# Substitutions in an antibody Fv modelled against a peptidoglycan binding-like domain

The starting design was an antibody Fv of 221 residues, modelled against a surface made mostly of loops on a peptidoglycan binding-like domain-containing protein from Hyphomicrobiaceae. All structures and binding effects were computed rather than measured, and may be mistaken.

Target sequence: MPCRPGSGPVEVCDGPPIRSNLRRGDNNDQVKTLQCTLKTYYGADLEVDGDFGRGTQAAVRAFQKKNGLSADGVVGNKTLEALL

Starting design: VH: EVQLQQSGPELVQPGASVKISCKTSGYTGTYKYYHWVKQSHGKSLEWIGGIDLEDDKASYKQSFKDKATLTVDKSSSTAYMELNSLTSEDSAVYYCATDSLAYWGQGTLVTVSA VL: DILLTQSPAILSVSPGERVSFSCRASQSVINRLHWFQQRINGSPRLLIEYASILKSGIPSRFSGSGSGTDFTLTINSVESEDIADYYCQQDESEVLTFGSGTKLEIK

Modelled complex:
Amino acid sequence: MPCRPGSGPVEVCDGPPIRSNLRRGDNNDQVKTLQCTLKTYYGADLEVDGDFGRGTQAAVRAFQKKNGLSADGVVGNKTLEALL
Amino acid sequence: EVQLQQSGPELVQPGASVKISCKTSGYTGTYKYYHWVKQSHGKSLEWIGGIDLEDDKASYKQSFKDKATLTVDKSSSTAYMELNSLTSEDSAVYYCATDSLAYWGQGTLVTVSA
Amino acid sequence: DILLTQSPAILSVSPGERVSFSCRASQSVINRLHWFQQRINGSPRLLIEYASILKSGIPSRFSGSGSGTDFTLTINSVESEDIADYYCQQDESEVLTFGSGTKLEIK
């Protein structure tokens, strides 16, 4: 699913906004938005399939580490704020 | 469009084992997490455990660790639950579900004869 | 394990009435509290995920609210097709748990 340039990272991905904590095992359209954001704006090598699997977990942990967050692989409020 | 088709009802004797299948169609990815849920007649839903298609790692509710064994066959997109040493307390409908419990199989009735 | 206490066990209402279902968790589940409908002889059907997000295809008369330990499912105008059992479910912990359910009856 293509992401448009010229907007903030989360705003250019054509999925529902991320409103919930997301983690491994989750499967929904918010996960698609997360994956698109990580792939497009933060260089993650991910498929945008809506399945929060091992690859998505590793990408979230890498993002968290780079941004000085706890690298727990859970997209909570602090991680979401850093993504926006 | 994800659909889960479970194997048919089972009538078994106490002490026997049964293996229930849950086949996924309408999905082309390589990752699924399958949940298994027990519902005794007229009672609430009870999570048994789940298994990750990606790495075959199963998690179990403590009360089911010695009762249930979860496996997956990635090539056929099929999850399995084996229940051992059956007693009348195991008589129930058993469901599989995926996608954070958004898609459910039709249920498999297991009846353990007295 | 996180205990989910649903009350009341039975709700009996007339068509068109507003009805609310209560679910209380024994410890915080943040917003990872989900609501299911189960009609007689049917599989559970996910209605509301993450306390308040309505699943696609679910009628807008259904809504959810709450966070932490106290959660509510509401049907703002009950229809006869809503006769079912309703369950809350949490997946904040590694062990998923369901509430005991509330049966909705039409007078």

Numbering is sequential along each chain rather than by an antibody scheme. Binder residues are marked VH or VL, and unmarked residues belong to the target.

On the VH side, an acidic cluster of VH Asp52, VH Glu54 and VH Asp55 formed salt bridges with Arg24, the last also pairing with Arg54. VH Tyr27 and VH Tyr31 met Asp51, while VH Asp99 and VH Ser100 lay against Asn27. Across the interface, VL Arg32 paired with Asp26 and VL Glu92 with Arg23. VL Tyr50 contacted Ser20 and Asp26, and VL Ile53 rested on Gln30. Each variant was compared with its parent, the best design up to that point.

## VH aspartate 99 to glycine

Relative to the parent, changing VH aspartate 99 to glycine was predicted to favor complex formation. The CDR-H3 aspartate had rested against Asn27, which glycine scarcely reached. CDR-H1 also changed its hold: VH Tyr27 and VH Tyr31 released Asp51, while VH Lys32 gained hydrogen bonds to that residue and a salt bridge with Asp49. Removing the side chain may have allowed this rearrangement. The substitution was carried forward.

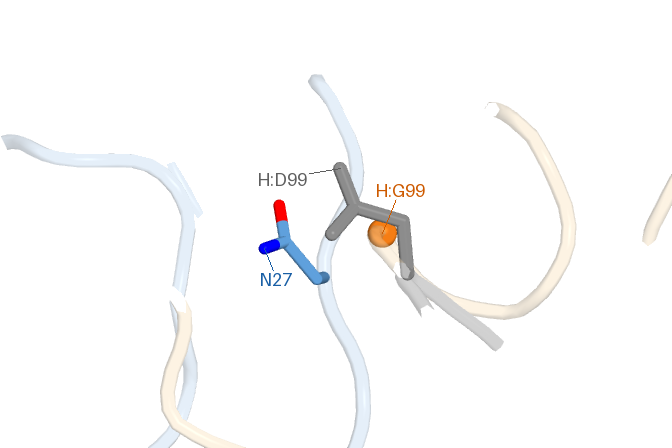
VH aspartate 99 (old, gray) to glycine (new, orange), with target Asn27 in blue. Each close-up shows one of several predicted models, with close polar atoms joined by dashes; the text follows the consensus of the predictions, so the two can differ.

## VL asparagine 31 to aspartate

In the VL asparagine 31 to aspartate variant, the predicted interaction was greatly strengthened. The CDR-L1 asparagine had hydrogen-bonded to Asn21 and the Ser20 backbone, whereas aspartate lay against Asn21 and bonded to its backbone. VH Ser100 gained contact with Asp26, and VL Glu49 with Asn28. A carboxylate is a strong hydrogen-bond acceptor, and its charge may suit a loop carrying Arg19 and Arg23. This variant became the parent.

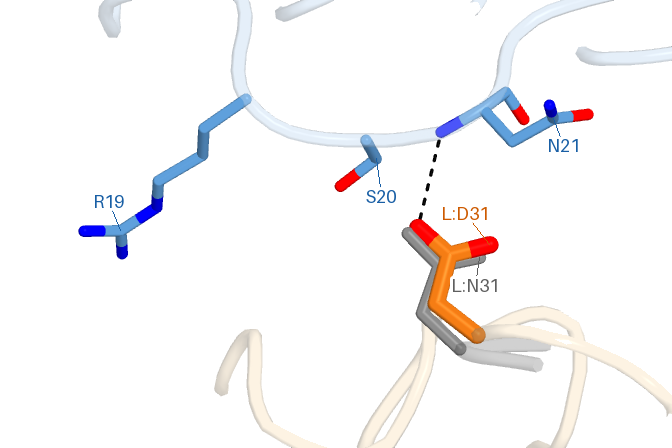
VL asparagine 31 to aspartate, beside target Arg19, Ser20 and Asn21.

## VH threonine 30 to asparagine

Bearing the VH threonine 30 to asparagine substitution, the Fv was predicted to bind less strongly. Either residue only grazed Asp51 from CDR-H1. Nearby, VH Lys32 exchanged its hydrogen bond to the Asp51 backbone for a salt bridge with that residue. These small changes did not clearly explain the loss, and threonine was retained.

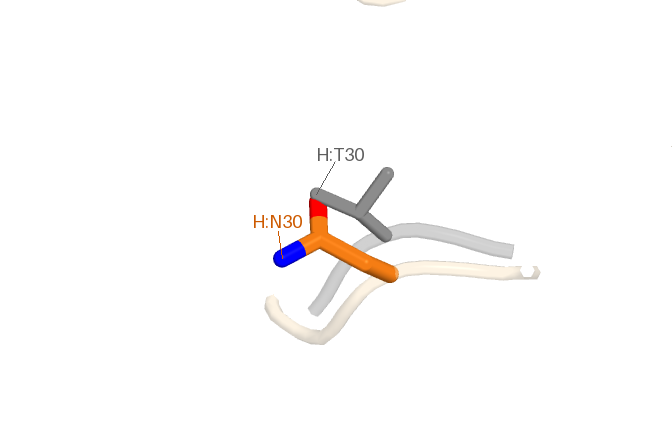
VH threonine 30 to asparagine, with no target residue near enough to draw.

## VL tyrosine 50 to threonine

Compared with the parent, VL tyrosine 50 to threonine seemed in the model to disfavor complex formation strongly. The CDR-L2 tyrosine had lain across Ser20 and Leu22 while hydrogen-bonding to Asp26 and Asn28. Threonine offered only a hydrogen bond to Gln30, and CDR-L1 loosened its hold on Asn21. Keeping a hydroxyl was apparently insufficient without the reach and surface of the ring. The variant was discarded.

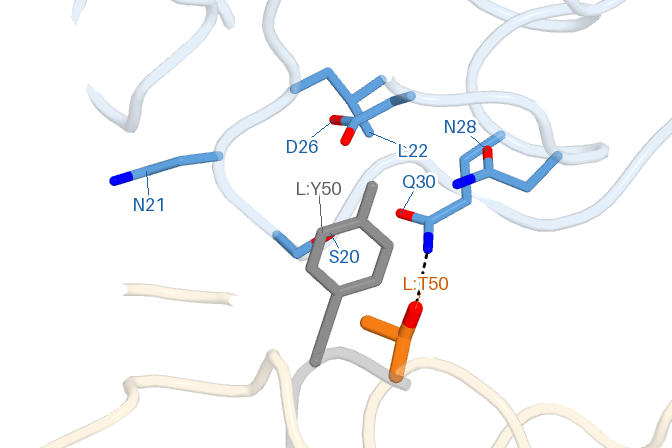
VL tyrosine 50 to threonine, with target Ser20, Leu22, Asp26, Asn28 and Gln30.

## VH lysine 32 to asparagine

In the VH lysine 32 to asparagine variant, the computed interaction was much weakened. Asparagine still touched and hydrogen-bonded to Asp51, but the salt bridge with Asp49 disappeared, and VH Glu54 came close to the similarly charged Asp51. A short, neutral amide probably complemented this acidic patch less well than a long, positive side chain. Lysine was kept.

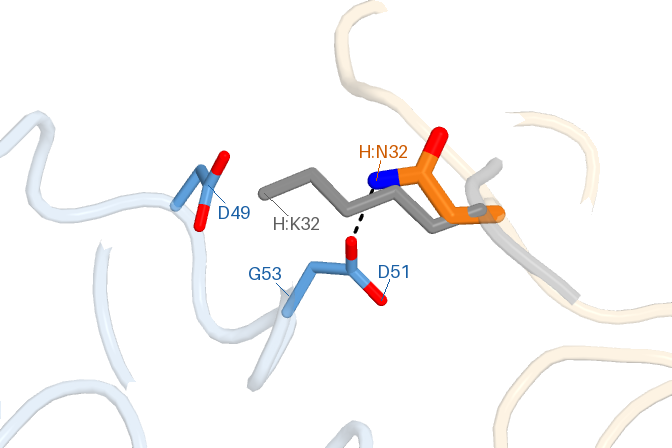
VH lysine 32 to asparagine, facing target Asp49, Asp51 and Gly53.

## VL isoleucine 53 to threonine

With VL isoleucine 53 changed to threonine, the Fv was expected to bind far less strongly. In the parent, this CDR-L2 isoleucine leaned on Arg19, whereas threonine merely brushed Gln30. VL Ile30 and VL Asp31 also lost their contacts with Asn21. The smaller, more polar residue may have been a poorer partner for the aliphatic part of Arg19. The parent was unchanged.

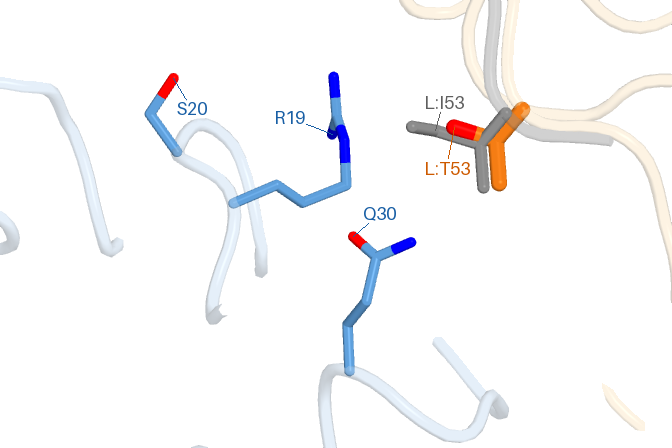
VL isoleucine 53 to threonine, near target Arg19, Ser20 and Gln30.

## VH aspartate 55 to glutamate and VH glycine 99 to valine

Relative to the parent, VH aspartate 55 to glutamate together with VH glycine 99 to valine was predicted to disfavor complex formation strongly. Glutamate formed salt bridges from CDR-H2 to Arg24 and Arg54, which the parent's aspartate hardly reached, and valine restored packing against Asn27. However, VH Lys32 lost its bond to the Asp51 backbone, VH Ser100 left Asp26, and VL Ile30 left Asn21. These losses may have outweighed the local gains, although neither substitution could be blamed alone. Both were dropped.

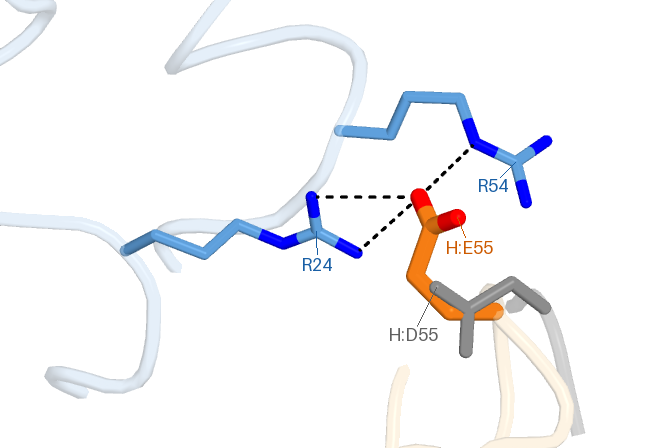
VH aspartate 55 to glutamate, with target Arg24 and Arg54.

## VH tyrosine 27 to arginine and VL tyrosine 50 to asparagine

In the variant combining VH tyrosine 27 to arginine with VL tyrosine 50 to asparagine, the modelled interaction was greatly weakened. VH Tyr27 had only skirted Asp49, and arginine found no stable partner. VL Asn50 hydrogen-bonded to Ser20 but gave up Leu22, Asp26 and Asn28. The resemblance to the earlier threonine variant at this position suggested that losing the ring was costly, though the arginine's effect was not isolated. Neither substitution was kept.

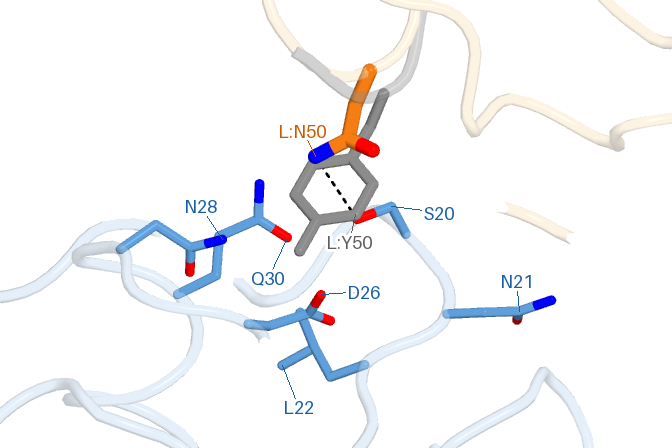
VL tyrosine 50 to asparagine, with target Ser20, Leu22, Asp26 and Asn28.

## VH glycine 99 to asparagine

Bearing the VH glycine 99 to asparagine substitution, the Fv had a lower predicted affinity. Asparagine settled against Asn27, as the original aspartate had done. VH Lys32 lost its bonds to Asp49 and Asp51, and VH Tyr27 and VH Thr30 bonded to that patch instead. This partial return to the starting arrangement supported the inference that a side chain here interfered with the placement of the lysine. Glycine remained.

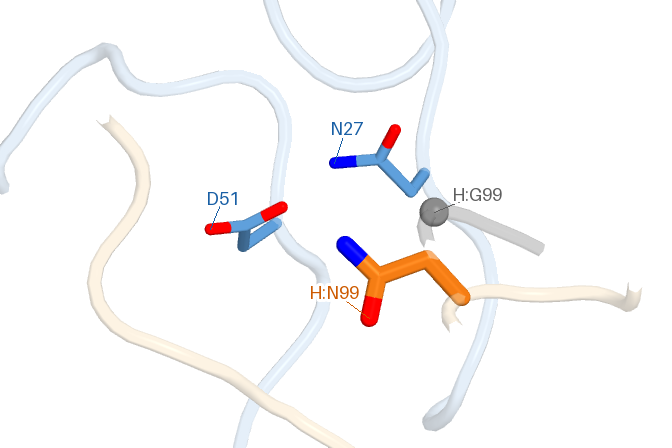
VH glycine 99 to asparagine, shown with target Asn27 and Asp51.

## VH tyrosine 33 to threonine and VL isoleucine 53 to valine

Against the parent, VH tyrosine 33 to threonine with VL isoleucine 53 to valine was computed to favor complex formation. The CDR-H1 tyrosine had made no persistent contact, and threonine just reached Gly25. Valine sat more lightly against Arg19 than isoleucine had, while VL Ser52 gained a hydrogen bond to that arginine. Meanwhile, VH Ser100 lost its bonds to the Gly25 and Asn27 backbones. The mixed contacts gave no clear explanation, and neither substitution could be credited separately. Both entered the new parent.

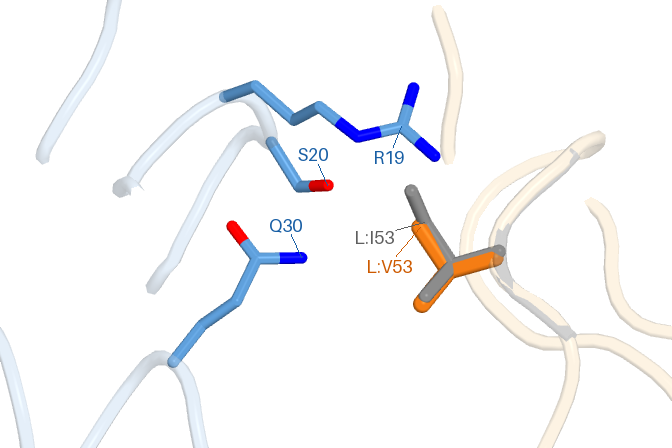
VL isoleucine 53 to valine, near target Arg19, Ser20 and Gln30.

## VL serine 52 to tyrosine

In the VL serine 52 to tyrosine variant, the predicted interaction was weakened. The CDR-L2 serine had hydrogen-bonded to Arg19. Tyrosine lay against that residue and bonded to its backbone, but VL Ile30 and VL Arg32 lost their packing against Asn21. The added bulk may have disturbed the fit of the neighboring CDR-L1, and serine was retained.

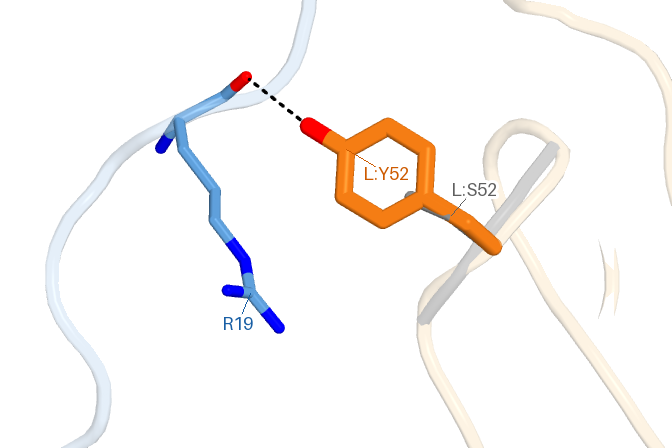
VL serine 52 to tyrosine, beside target Arg19.

## VL aspartate 31 to asparagine

Carrying the reversion of VL aspartate 31 to asparagine, the Fv was predicted to bind much less strongly. The bond to the Asn21 backbone vanished, leaving only glancing contact with Arg19, Ser20 and Asn21. VH Lys32 also lost its hydrogen bonds to Asp51, although VH Glu54 gained a salt bridge with Arg54. Because the exchanged residues are nearly identical in size, the results in both directions pointed to the carboxylate itself. Aspartate stayed.

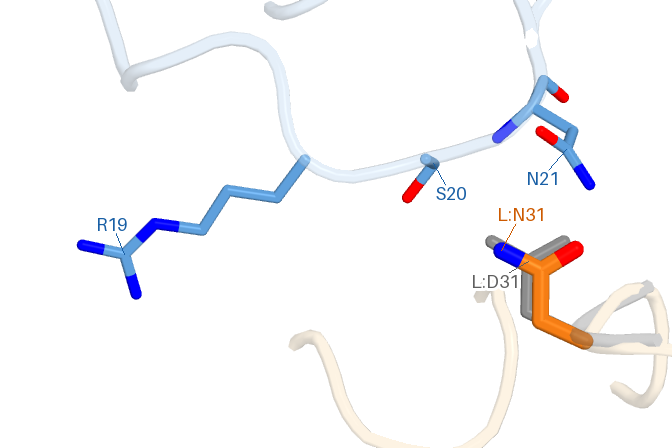
VL aspartate 31 to asparagine, beside target Arg19, Ser20 and Asn21.

## VH aspartate 55 to serine

Relative to the parent, VH aspartate 55 to serine was expected to disfavor complex formation sharply. Aspartate had been at the edge of contact with Arg24 and Arg54, and serine made no lasting contact, so direct interactions explained little. VH Glu54 gained a salt bridge with Arg54, but VH Lys32 lost its bonds to Asp49 and Asp51. The negative charge may have helped to orient the Fv from a distance. The substitution was not adopted.

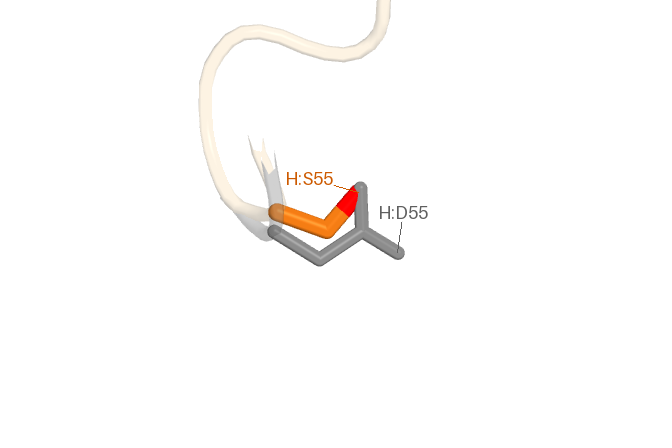
VH aspartate 55 to serine, with the parent superposed on the new pose and no target residue near enough to draw.

## VH tyrosine 31 to arginine

In the VH tyrosine 31 to arginine variant, the computed interaction was weakened. Tyrosine had only brushed Asn27 and Asp51, whereas arginine formed salt bridges with Glu47 and Asp49 and lay against Asp51 and Gly53. The adjacent VH Lys32, however, lost its bonds to Asp49 and Asp51. The arginine appeared to compete with the lysine for the same acidic patch. Tyrosine was kept.

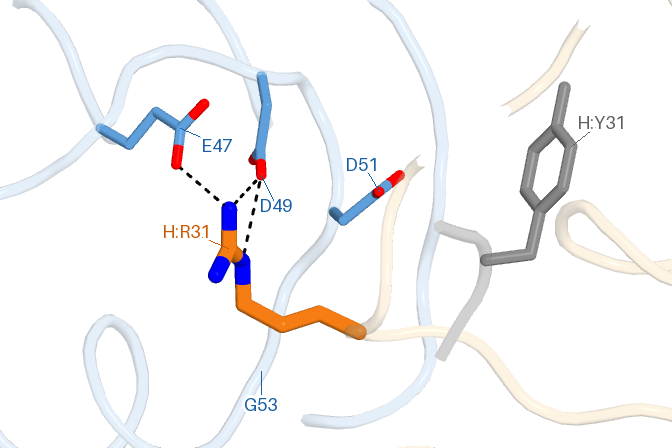
VH tyrosine 31 to arginine, with the parent superposed on the new pose, near target Glu47, Asp49, Asp51 and Gly53.

## VH lysine 32 to histidine

Bearing the VH lysine 32 to histidine substitution, the Fv was predicted to bind less strongly. Histidine stayed against Asp51 but reproduced neither the lysine's hydrogen bonds nor its salt bridge with Asp49. New bonds from VH Tyr27 and VH Thr30 to Asp51 apparently did not compensate. Like asparagine, histidine is shorter than lysine, and it is mostly uncharged at neutral pH, which could account for the loss. The parent was retained.

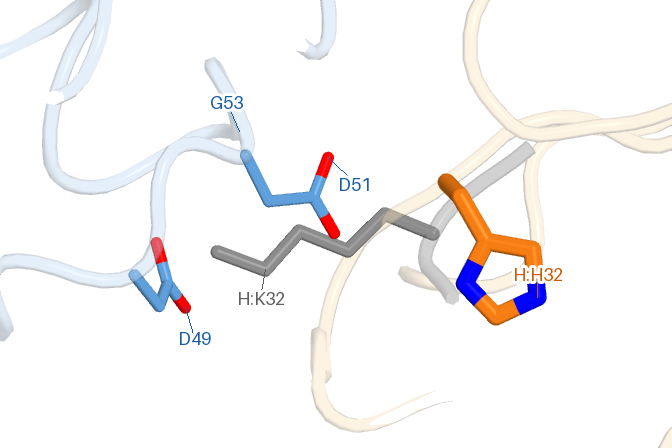
VH lysine 32 to histidine, facing target Asp49, Asp51 and Gly53.

## The final design and the preferences of the target

The best design combined VH tyrosine 33 to threonine, VH aspartate 99 to glycine, VL asparagine 31 to aspartate and VL isoleucine 53 to valine. It was predicted to bind far better than the starting Fv, and its interface was modelled with confidence.

Final design: VH: EVQLQQSGPELVQPGASVKISCKTSGYTGTYKTYHWVKQSHGKSLEWIGGIDLEDDKASYKQSFKDKATLTVDKSSSTAYMELNSLTSEDSAVYYCATGSLAYWGQGTLVTVSA VL: DILLTQSPAILSVSPGERVSFSCRASQSVIDRLHWFQQRINGSPRLLIEYASVLKSGIPSRFSGSGSGTDFTLTINSVESEDIADYYCQQDESEVLTFGSGTKLEIK

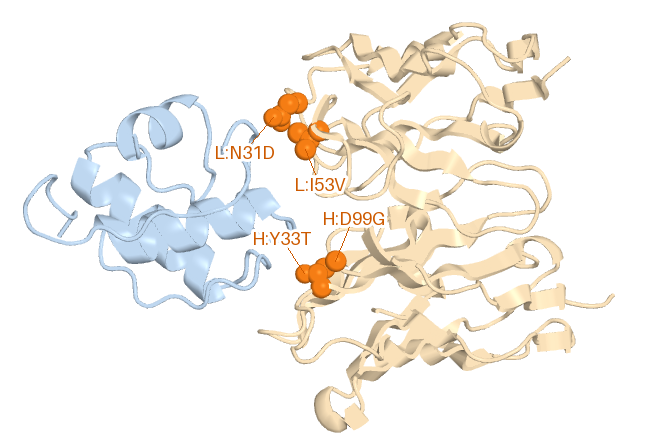
The final complex, with the target in pale blue, the Fv in pale orange and the substituted side chains as orange spheres.

The predictions favored a binder that matched each charged patch of the target. Asp49 and Asp51 were best served by the long, positive VH Lys32. Arg24 and Arg54 faced the acidic VH Asp52 and VH Glu54, with VH Asp55 preferred nearby despite its marginal contact. VL Arg32 paired with Asp26 and VL Glu92 with Arg23, although these positions, like VH Asp52 and VH Glu54, were never varied.

Along the loop from Arg19 to Asn28, the models favored a carboxylate at VL position 31 and the ring and hydroxyl of tyrosine at VL position 50. They preferred small residues at VL position 52 and VH position 99, namely serine and glycine, and were consistent with a nonpolar side chain at VL position 53.

The predictions argued against neutralizing VH Lys32, VH Asp55 or VL Asp31, shortening VL Tyr50, placing threonine at VL position 53, or adding a competing positive charge at VH position 31. Larger side chains often gained contacts of their own while others were lost, so the favored designs were those in which VH Lys32, VL Asp31 and VL Tyr50 all remained fully engaged.